Antibody variants against the MI domain of CWC22

The target is the MI domain of pre-mRNA-splicing factor CWC22 from Eremothecium gossypii: QYKKQIYLILKGSLTGDEAAHKLLKLRPDASQKATIVEIVVKACAQEQTYTKFYGILAERLCGSHRNWPTSFTNLFRDLYGTLHEFEPNQLRNMGKFWGHMLAADHIGLNLFECVHL

The starting antibody Fv, numbered sequentially along each chain, is: VH: QVQLVESGGGVVRPGRSLRLSCAASGFTFSSYAMNWVRQAPGKGLEWVAYINLDSSEIYYRDSVKGRFTISRDDSKNTLYLQMNSLRTEDTAVYYCARYGLSDDDDGKDTGILEVWGLGTTVTVSS VL: DIVMTQSPLSLSVTPGEPASISCRSSQSLLLFGFVDLLDWYLQKPGHSPQLLIYLANLRASGVPDRFSGSGSGTEYTLKISRVEAEDVGVYYCMQGLQPPYTFGQGTKLEIK

A model of the two together, with the target as the first chain:
Amino acid sequence: QYKKQIYLILKGSLTGDEAAHKLLKLRPDASQKATIVEIVVKACAQEQTYTKFYGILAERLCGSHRNWPTSFTNLFRDLYGTLHEFEPNQLRNMGKFWGHMLAADHIGLNLFECVHL
Amino acid sequence: QVQLVESGGGVVRPGRSLRLSCAASGFTFSSYAMNWVRQAPGKGLEWVAYINLDSSEIYYRDSVKGRFTISRDDSKNTLYLQMNSLRTEDTAVYYCARYGLSDDDDGKDTGILEVWGLGTTVTVSS
Amino acid sequence: DIVMTQSPLSLSVTPGEPASISCRSSQSLLLFGFVDLLDWYLQKPGHSPQLLIYLANLRASGVPDRFSGSGSGTEYTLKISRVEAEDVGVYYCMQGLQPPYTFGQGTKLEIK
């Protein structure tokens, strides 16, 4: 039920700002934030092409509470270990998403510590 | 009250064109992805076309691709289906249908056809 | 294309008795491991279709609780715990996972 609610918020929002507002109204705890960021990135990966909706959404979440950047960073590290499970289009969308997050300075360069090890 | 009303159906000969309209009221039309679904006489439902919120994503079933064009005019709260090169197999009742759920969160592109129009009949016969 | 196959295609039920309609998809409709993009619609005689169940098991607004949806992946079921005269019509499942979006063939429900 909770995960379906998150999915419907993402599909039912016009902009990333709107989606962030709705998600924050749920007042998610740390475990729920981890669930939310996972769904956001997977939904982004599933799109035909990357849209700014997801980057804007993640920026808004990260600006609201310090636990959001931590949750996204933890997710990146988890996903990096499973990249072989994704199709090329999904990897492209995910790359654009993470590039946006780095350019917006919400996640740090230490993210790359797991890439070459 | 949320409502969709189709118009523009009629009887035409094969090879001719028709333009269907769907007038929306009772909700913020520009916030919703829209679809056309048809039903041939005595047959089941068949999805025809989809257009998202800003018209940047449009899909058609293969049998109408290149002949039909879905479009929207948000200033008039109206969805359109331009049907060119009509064939007898296009004979059907055509419904417009809105994605989303009717609540404060207004589903925009959920893949869920909550609101359906009344339908308009297109008959293509020689 | 995702093929949606309904069973039975016709169903005759005594009022007050349960009914069950099955829908099978040619590939999984389960997205992200938790959301099935499968919806159920009813078309009453002479009317437009109406949404009954969305995301496999969620009832649309105003739908009586005698309607329930279940299943996941490639197999889904719509159940009516106690059929009433107003339930007559044709029931369709539809996948929303990828275009072309597709419906099942329909299941006609009649009262005995």

All structures and binding effects here come from computation, not measurement.

The first variant changes heavy-chain Leu53, which grazes target Leu14, to Ala. Predicted affinity is essentially unaltered, so the starting sequence remains the working design. Alanine makes no steady contact, suggesting that the leucine contributes little.

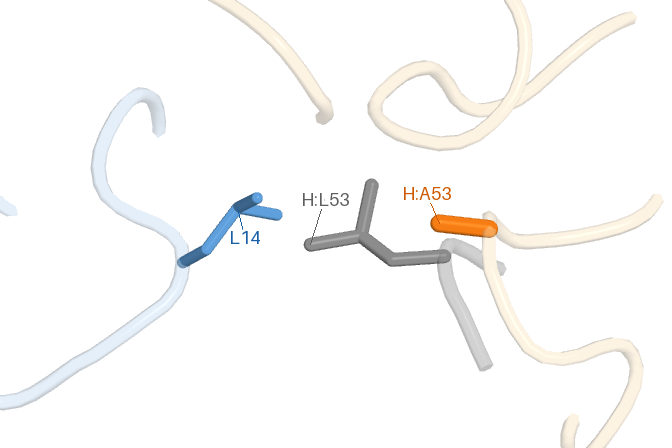
Heavy-chain Leu53 to Ala near target Leu14, with the old side chain gray, the new one orange and target residues blue. The close-ups each come from a single predicted structure, whose polar contacts are dashed; a bond that most other predictions lack is treated as absent in the text.

Light-chain Phe32 to Leu alters a CDR-L1 residue that rests against target Tyr7, Lys42, Ala43 and Gln46. According to the prediction, this makes the binder slightly better at holding the target, and it joins the working design. Leucine keeps the same partners, and light-chain Leu31 now reaches target Tyr7, although CDR-H3 loses contacts with target Lys11. The smaller hydrophobic side chain may fit more comfortably against these helices.

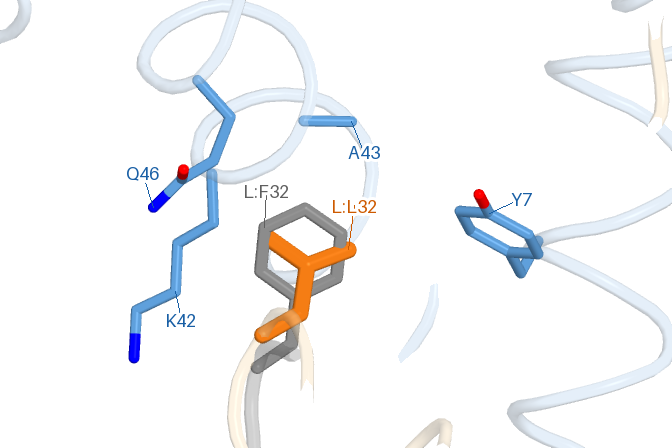
Light-chain Phe32 to Leu, with target Tyr7, Lys42, Ala43 and Gln46.

The next variant combines heavy-chain Gly107 to Ser with light-chain Leu31 to Met and Tyr54 to Phe. Leu31 lies against target Tyr7, while Gly107 and the framework residue Tyr54 brush target Gly12 and Leu8, respectively. Together the mutations are predicted to disfavor binding, and they are dropped. Phe54 settles onto target Leu8, but Met31 and Ser107 make only glancing contacts, and heavy-chain Lys108 loses its salt bridge to target Glu18. The losses may outweigh the new packing, though no single mutation can be blamed.

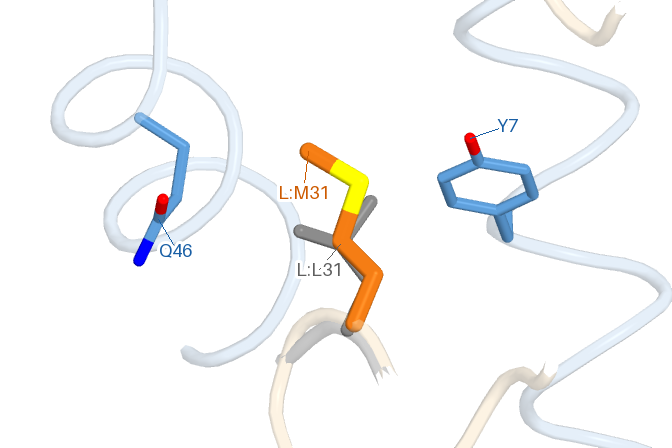
Light-chain Leu31 to Met, with target Tyr7 and Gln46.

Heavy-chain Lys108 to Val replaces a CDR-H3 residue that touches target Gly12 and Leu14 and pairs with Glu18. The modelled interface binds about the same, so lysine stays. Valine lies against target Ser13 and Leu14, and heavy-chain Tyr59 gains a hydrogen bond to target Gln48. Either the salt bridge is worth little or the new contacts offset its loss.

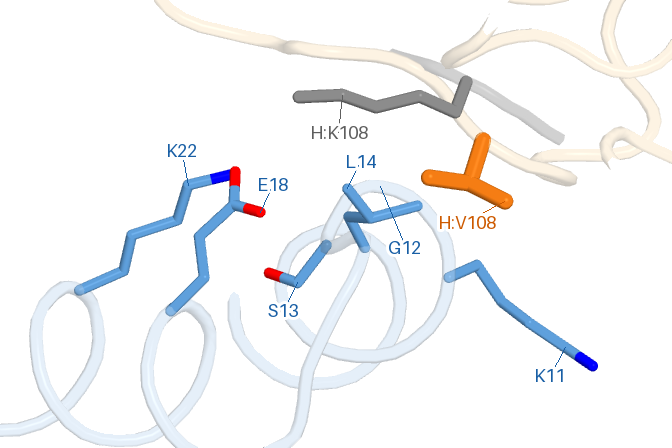
Heavy-chain Lys108 to Val, with target Gly12, Ser13, Leu14 and Glu18.

In CDR-L2, light-chain Leu58, which leans on target Lys4, is changed to Gln. The mutation slightly compromises predicted affinity and is not kept. Glutamine still touches Lys4 and adds a hydrogen bond to target Gln1, but light-chain Leu55 stops packing against that lysine. A hydrogen bond that competes with water may be poor payment for hydrophobic contact.

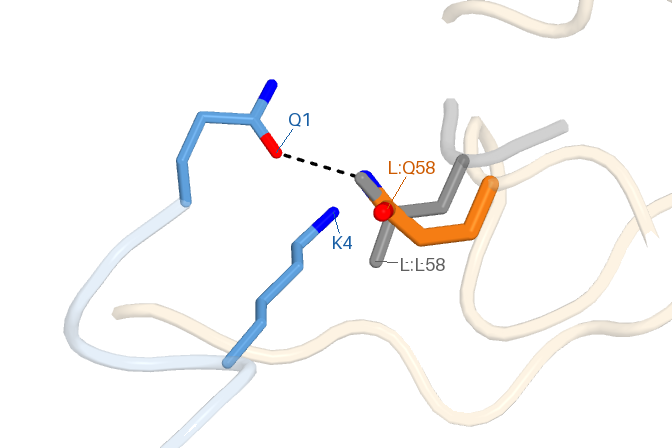
Light-chain Leu58 to Gln, with target Gln1 and Lys4.

Heavy-chain Asp106 to Ser comes with light-chain Leu37 to Ile and Asn57 to Asp. The old residues respectively form a salt bridge with target Lys22, touch target Tyr7 and hydrogen-bond to target Lys4. Against the working design, the predicted outcome is a gain, and all three are carried forward. Ser106 sits against target Gly12, Ile37 keeps the Tyr7 contact, and Asp57 forms a salt bridge with Lys4. That charge pairing is a plausible contributor, but its effect is not isolated.

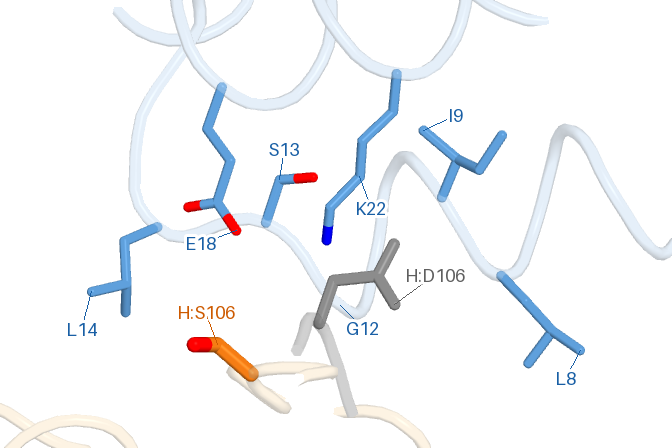
Heavy-chain Asp106 to Ser, with target Gly12, Glu18 and Lys22.

Heavy-chain Ser106, now against target Gly12, is changed to Phe. Computed affinity is about unaltered, and serine stays. The ring lies on target Leu8, while heavy-chain Asp105 and Lys108 form salt bridges with target Lys25 and Glu18. CDR-H3 seems able to trade one set of contacts for another of similar value.

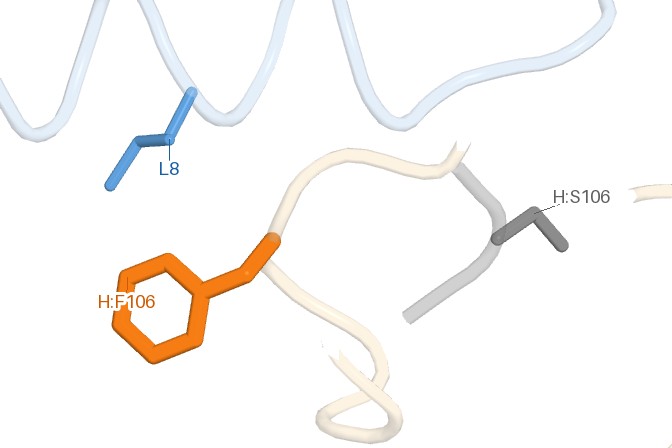
Heavy-chain Ser106 to Phe near target Leu8, with the old binder laid onto the new pose.

Another variant joins heavy-chain Ser106 to Thr with light-chain Phe34 to Tyr and Leu55 to Val. Ser106 touches target Gly12, Phe34 touches target Lys3, Tyr7 and Ile39, and Leu55 meets target Leu8 and makes a backbone hydrogen bond to Lys4. According to the prediction, this binder is far worse at holding the target, and it is set aside. Tyr34 loses the Tyr7 contact and Thr106 only skims the target, while Val55 retains its partners. An added hydroxyl may suit the hydrophobic site at 34 poorly, though the other mutations could share the cost.

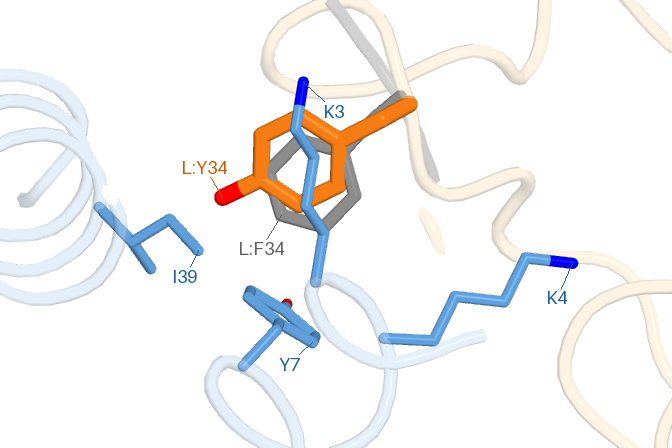
Light-chain Phe34 to Tyr, with target Lys3, Lys4, Tyr7 and Ile39.

Heavy-chain Lys108 to Asp is combined with light-chain Ile37 to Leu and Asp57 to Asn. Lys108 grazes target Lys11, Ile37 touches target Tyr7, and Asp57 pairs with target Lys4. The set disfavors binding in the model and is dropped. Asp108 and Leu37 keep much the same contacts, but Asn57 makes a hydrogen bond in place of the salt bridge. This fits a preference for negative charge beside Lys4 without proving it.

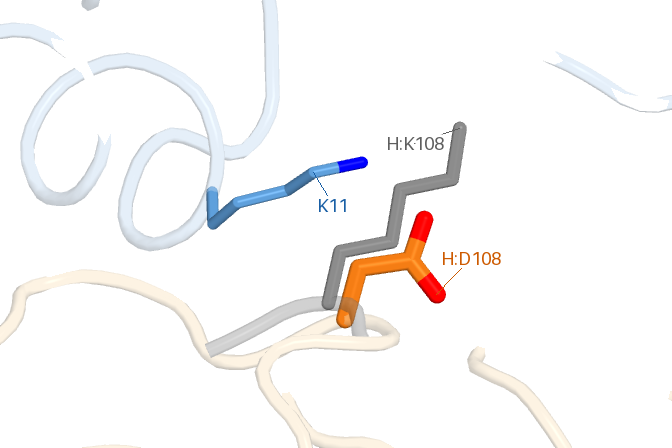
Heavy-chain Lys108 to Asp, with target Lys11.

Light-chain Leu58 to Trp enlarges a side chain resting on target Lys4. The interface is expected to bind about the same, so leucine remains. Tryptophan spreads across target Gln1, Lys4, Gln5 and Leu8, and the contacts do not explain why this broader footprint earns nothing.

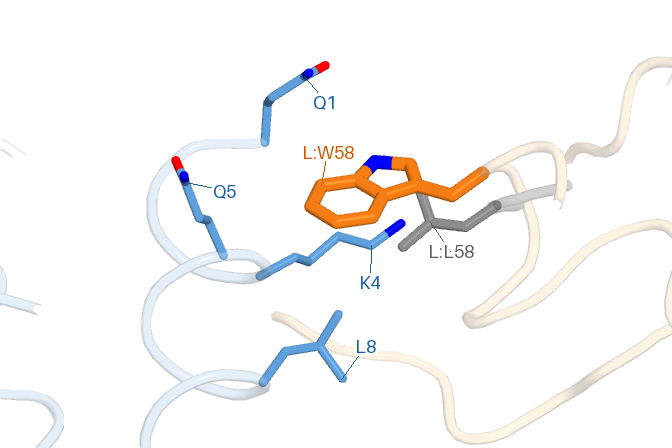
Light-chain Leu58 to Trp, with target Gln1, Lys4, Gln5 and Leu8.

Heavy-chain Asp109, in light contact with target Lys11, is changed to Ser. The mutation compromises predicted affinity, and aspartate stays. Serine lies against target Gly12, and no steady contact disappears. The contacts give no clear reason, although losing a negative charge near a lysine-rich surface could weaken longer-range attraction.

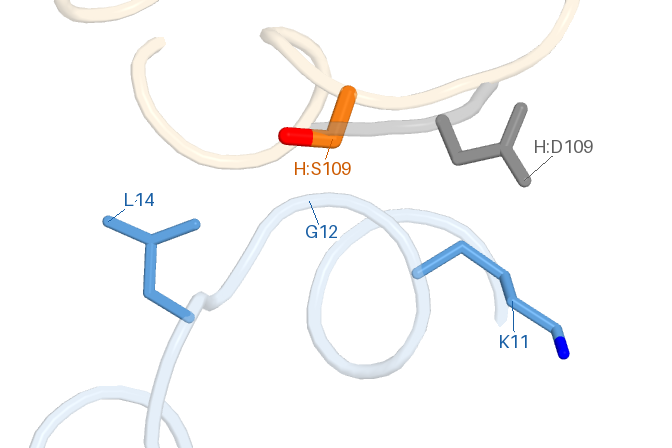
Heavy-chain Asp109 to Ser near target Lys11, Gly12 and Leu14, with the old binder laid onto the new pose.

Three heavy-chain mutations come together next: Leu53 to Tyr, Leu101 to Val and Lys108 to Gly. The old residues only brush target Leu14, Leu8 and Lys11, respectively. The computed outcome is a gain over the working design, which takes on all three. Tyr53 now packs against Leu14 and Val101 against Leu8, Gly108 skims the target, and heavy-chain Asp104 gains a backbone hydrogen bond to target Lys22. Closer packing and a more pliable, less positive loop could each help.

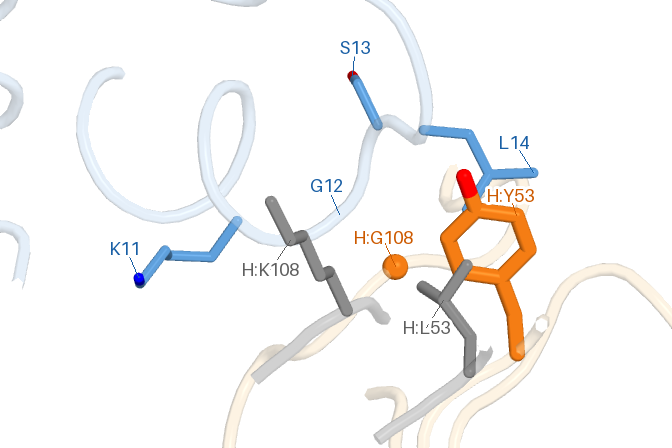
Heavy-chain Lys108 to Gly and Leu53 to Tyr, with target Lys11, Gly12, Ser13 and Leu14.

Heavy-chain Asp105 to Tyr accompanies light-chain Leu32 to Val and Leu55 to Phe. Asp105 grazes target Gly12 and Lys22, Leu32 meets target Tyr7, Lys42, Ala43 and Gln46, and Leu55 engages target Lys4 and Leu8. Predicted affinity is severely compromised, and none is kept. Both new rings add contacts, but Val32 loses Tyr7 and Ala43, and heavy-chain Asp104 and Ser106 lose their hydrogen bonds to target Lys22. Valine may be too short, and the rings may displace useful neighbors.

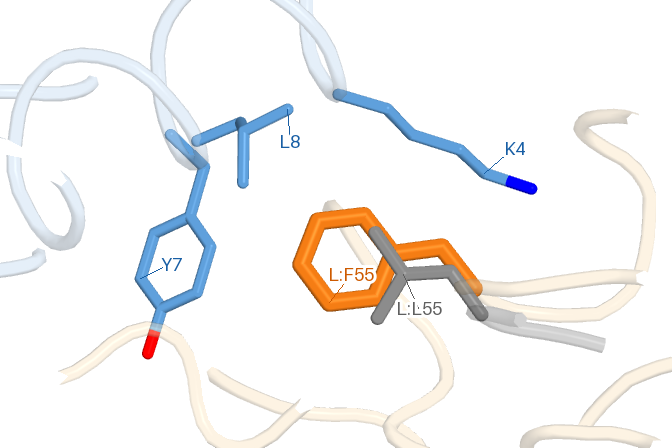
Light-chain Leu55 to Phe, with target Lys4, Tyr7 and Leu8.

Heavy-chain Gly107 to Gln and Thr110 to Glu are tried with light-chain Leu31 to Gln. Gly107 skims target Lys11 through Ser13, Thr110 rests on target Lys11, and Leu31 touches target Tyr7 and Gln46. According to the prediction, the binder holds the target less well, so the working design stands. Gln107 reaches target Lys22 and Lys25, but Glu110 and Gln31 retain only faint contacts. CDR-H3 also loses hydrogen bonds to target Lys11 and Lys22, suggesting a rearrangement that costs more than it returns.

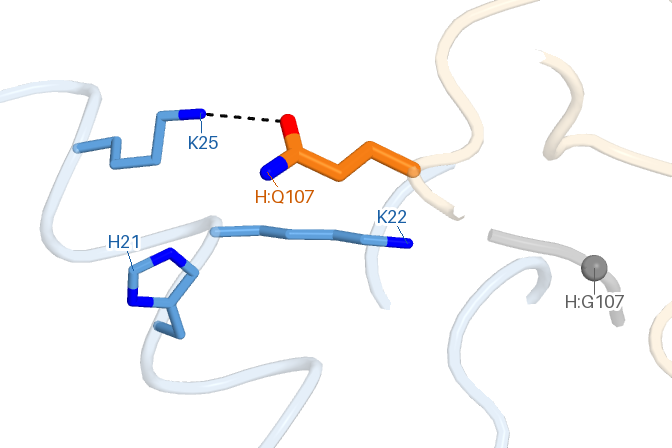
Heavy-chain Gly107 to Gln near target His21, Lys22 and Lys25, with the old binder laid onto the new pose.

Light-chain Val35 to Asp changes a CDR-L1 residue lying against target Tyr7. This mutation is predicted to strongly disfavor binding and is discarded. The model cannot place the binder reliably, so the new contacts are unknown. A likely cause is the cost of stripping water from a charge where a hydrophobic side chain meets the ring.

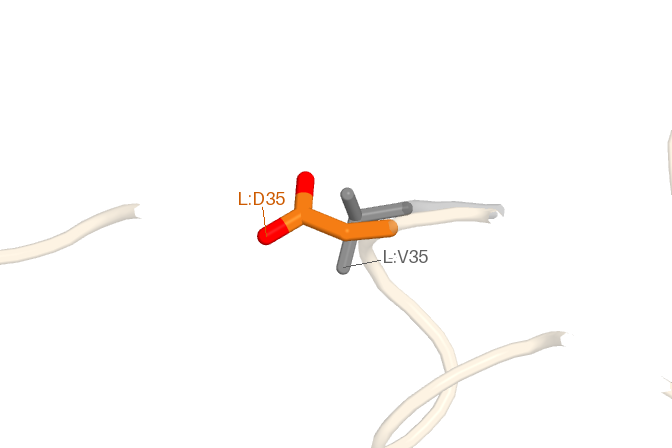
Light-chain Val35 to Asp, with the old binder laid onto the new pose and no target residue near enough to draw.

Heavy-chain Gly108 to Asp and Asp109 to Ser are combined with light-chain Ile37 to Leu. Gly108 brushes target Lys11 through Leu14, Asp109 shares a backbone hydrogen bond with target Lys11, and Ile37 touches target Tyr7. The modelled interface binds far worse, and the variant is dropped. Leu37 keeps its contact and Asp108 bonds backbone to backbone with target Gly12. However, CDR-H3 loses hydrogen bonds to target Lys11 and Lys22 and packing against Leu8, so replacing the flexible glycine and its neighbor may distort the loop.

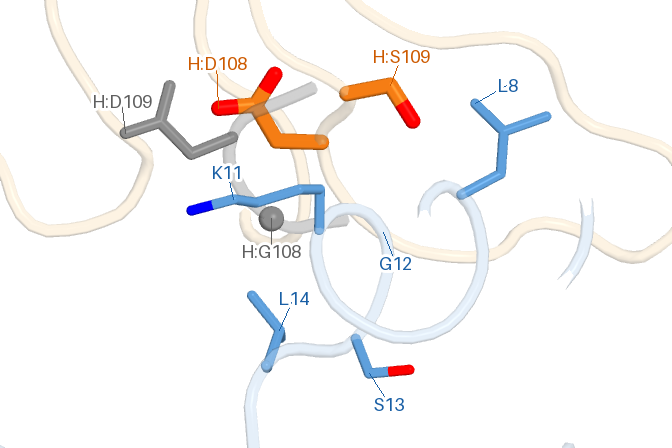
Heavy-chain Gly108 to Asp and Asp109 to Ser, with target Leu8 and Lys11 through Leu14.

The best design overall carries heavy-chain Tyr53, Val101, Ser106 and Gly108 with light-chain Leu32, Ile37 and Asp57. It is predicted to bind far better than the start, with a confidently modelled interface. Its sequence is: VH: QVQLVESGGGVVRPGRSLRLSCAASGFTFSSYAMNWVRQAPGKGLEWVAYINYDSSEIYYRDSVKGRFTISRDDSKNTLYLQMNSLRTEDTAVYYCARYGVSDDDSGGDTGILEVWGLGTTVTVSS VL: DIVMTQSPLSLSVTPGEPASISCRSSQSLLLLGFVDILDWYLQKPGHSPQLLIYLADLRASGVPDRFSGSGSGTEYTLKISRVEAEDVGVYYCMQGLQPPYTFGQGTKLEIK

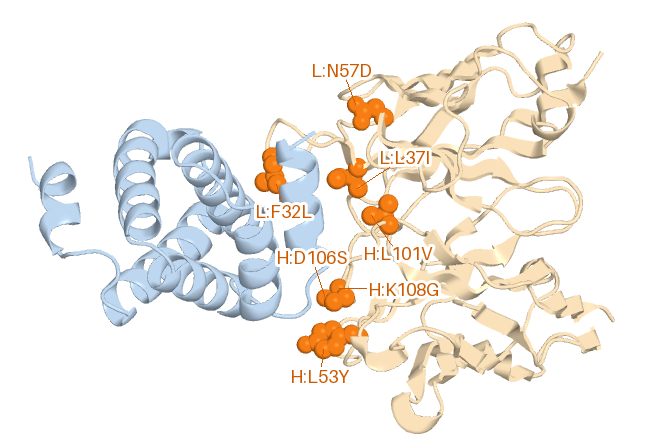
The whole final complex, with the target pale blue, the binder pale orange and side chains that differ from the start as orange spheres.

For this target, the predictions favor hydrophobic side chains around target Tyr7, supplied by light-chain Leu31, Leu32, Phe34, Val35 and Ile37, with leucine slightly ahead of phenylalanine at 32. Beside target Lys4, they favor acidic light-chain Asp57, flanked by Leu55 and a hydrophobic residue at 58.

On the heavy chain, they favor Tyr53 against target Leu14, Val101 against target Leu8, and Asp109 and Thr110 beside target Lys11. Small residues at 106 to 108 appear to suit the target's loop, with Ser106 hydrogen-bonding to target Gly12, Glu18 and Lys22, although Phe106 and Val108 are tolerated in earlier designs. Many of these preferences rest on grouped mutations.

The clearest things to avoid, from single mutations, are aspartate at light-chain 35, serine in place of heavy-chain Asp109 and, more mildly, glutamine at light-chain 58. Extra bulk alone brings no predicted gain where it is tried. The predictions favor keeping the hydrophobic cluster intact and placing acidic side chains beside the target's lysines.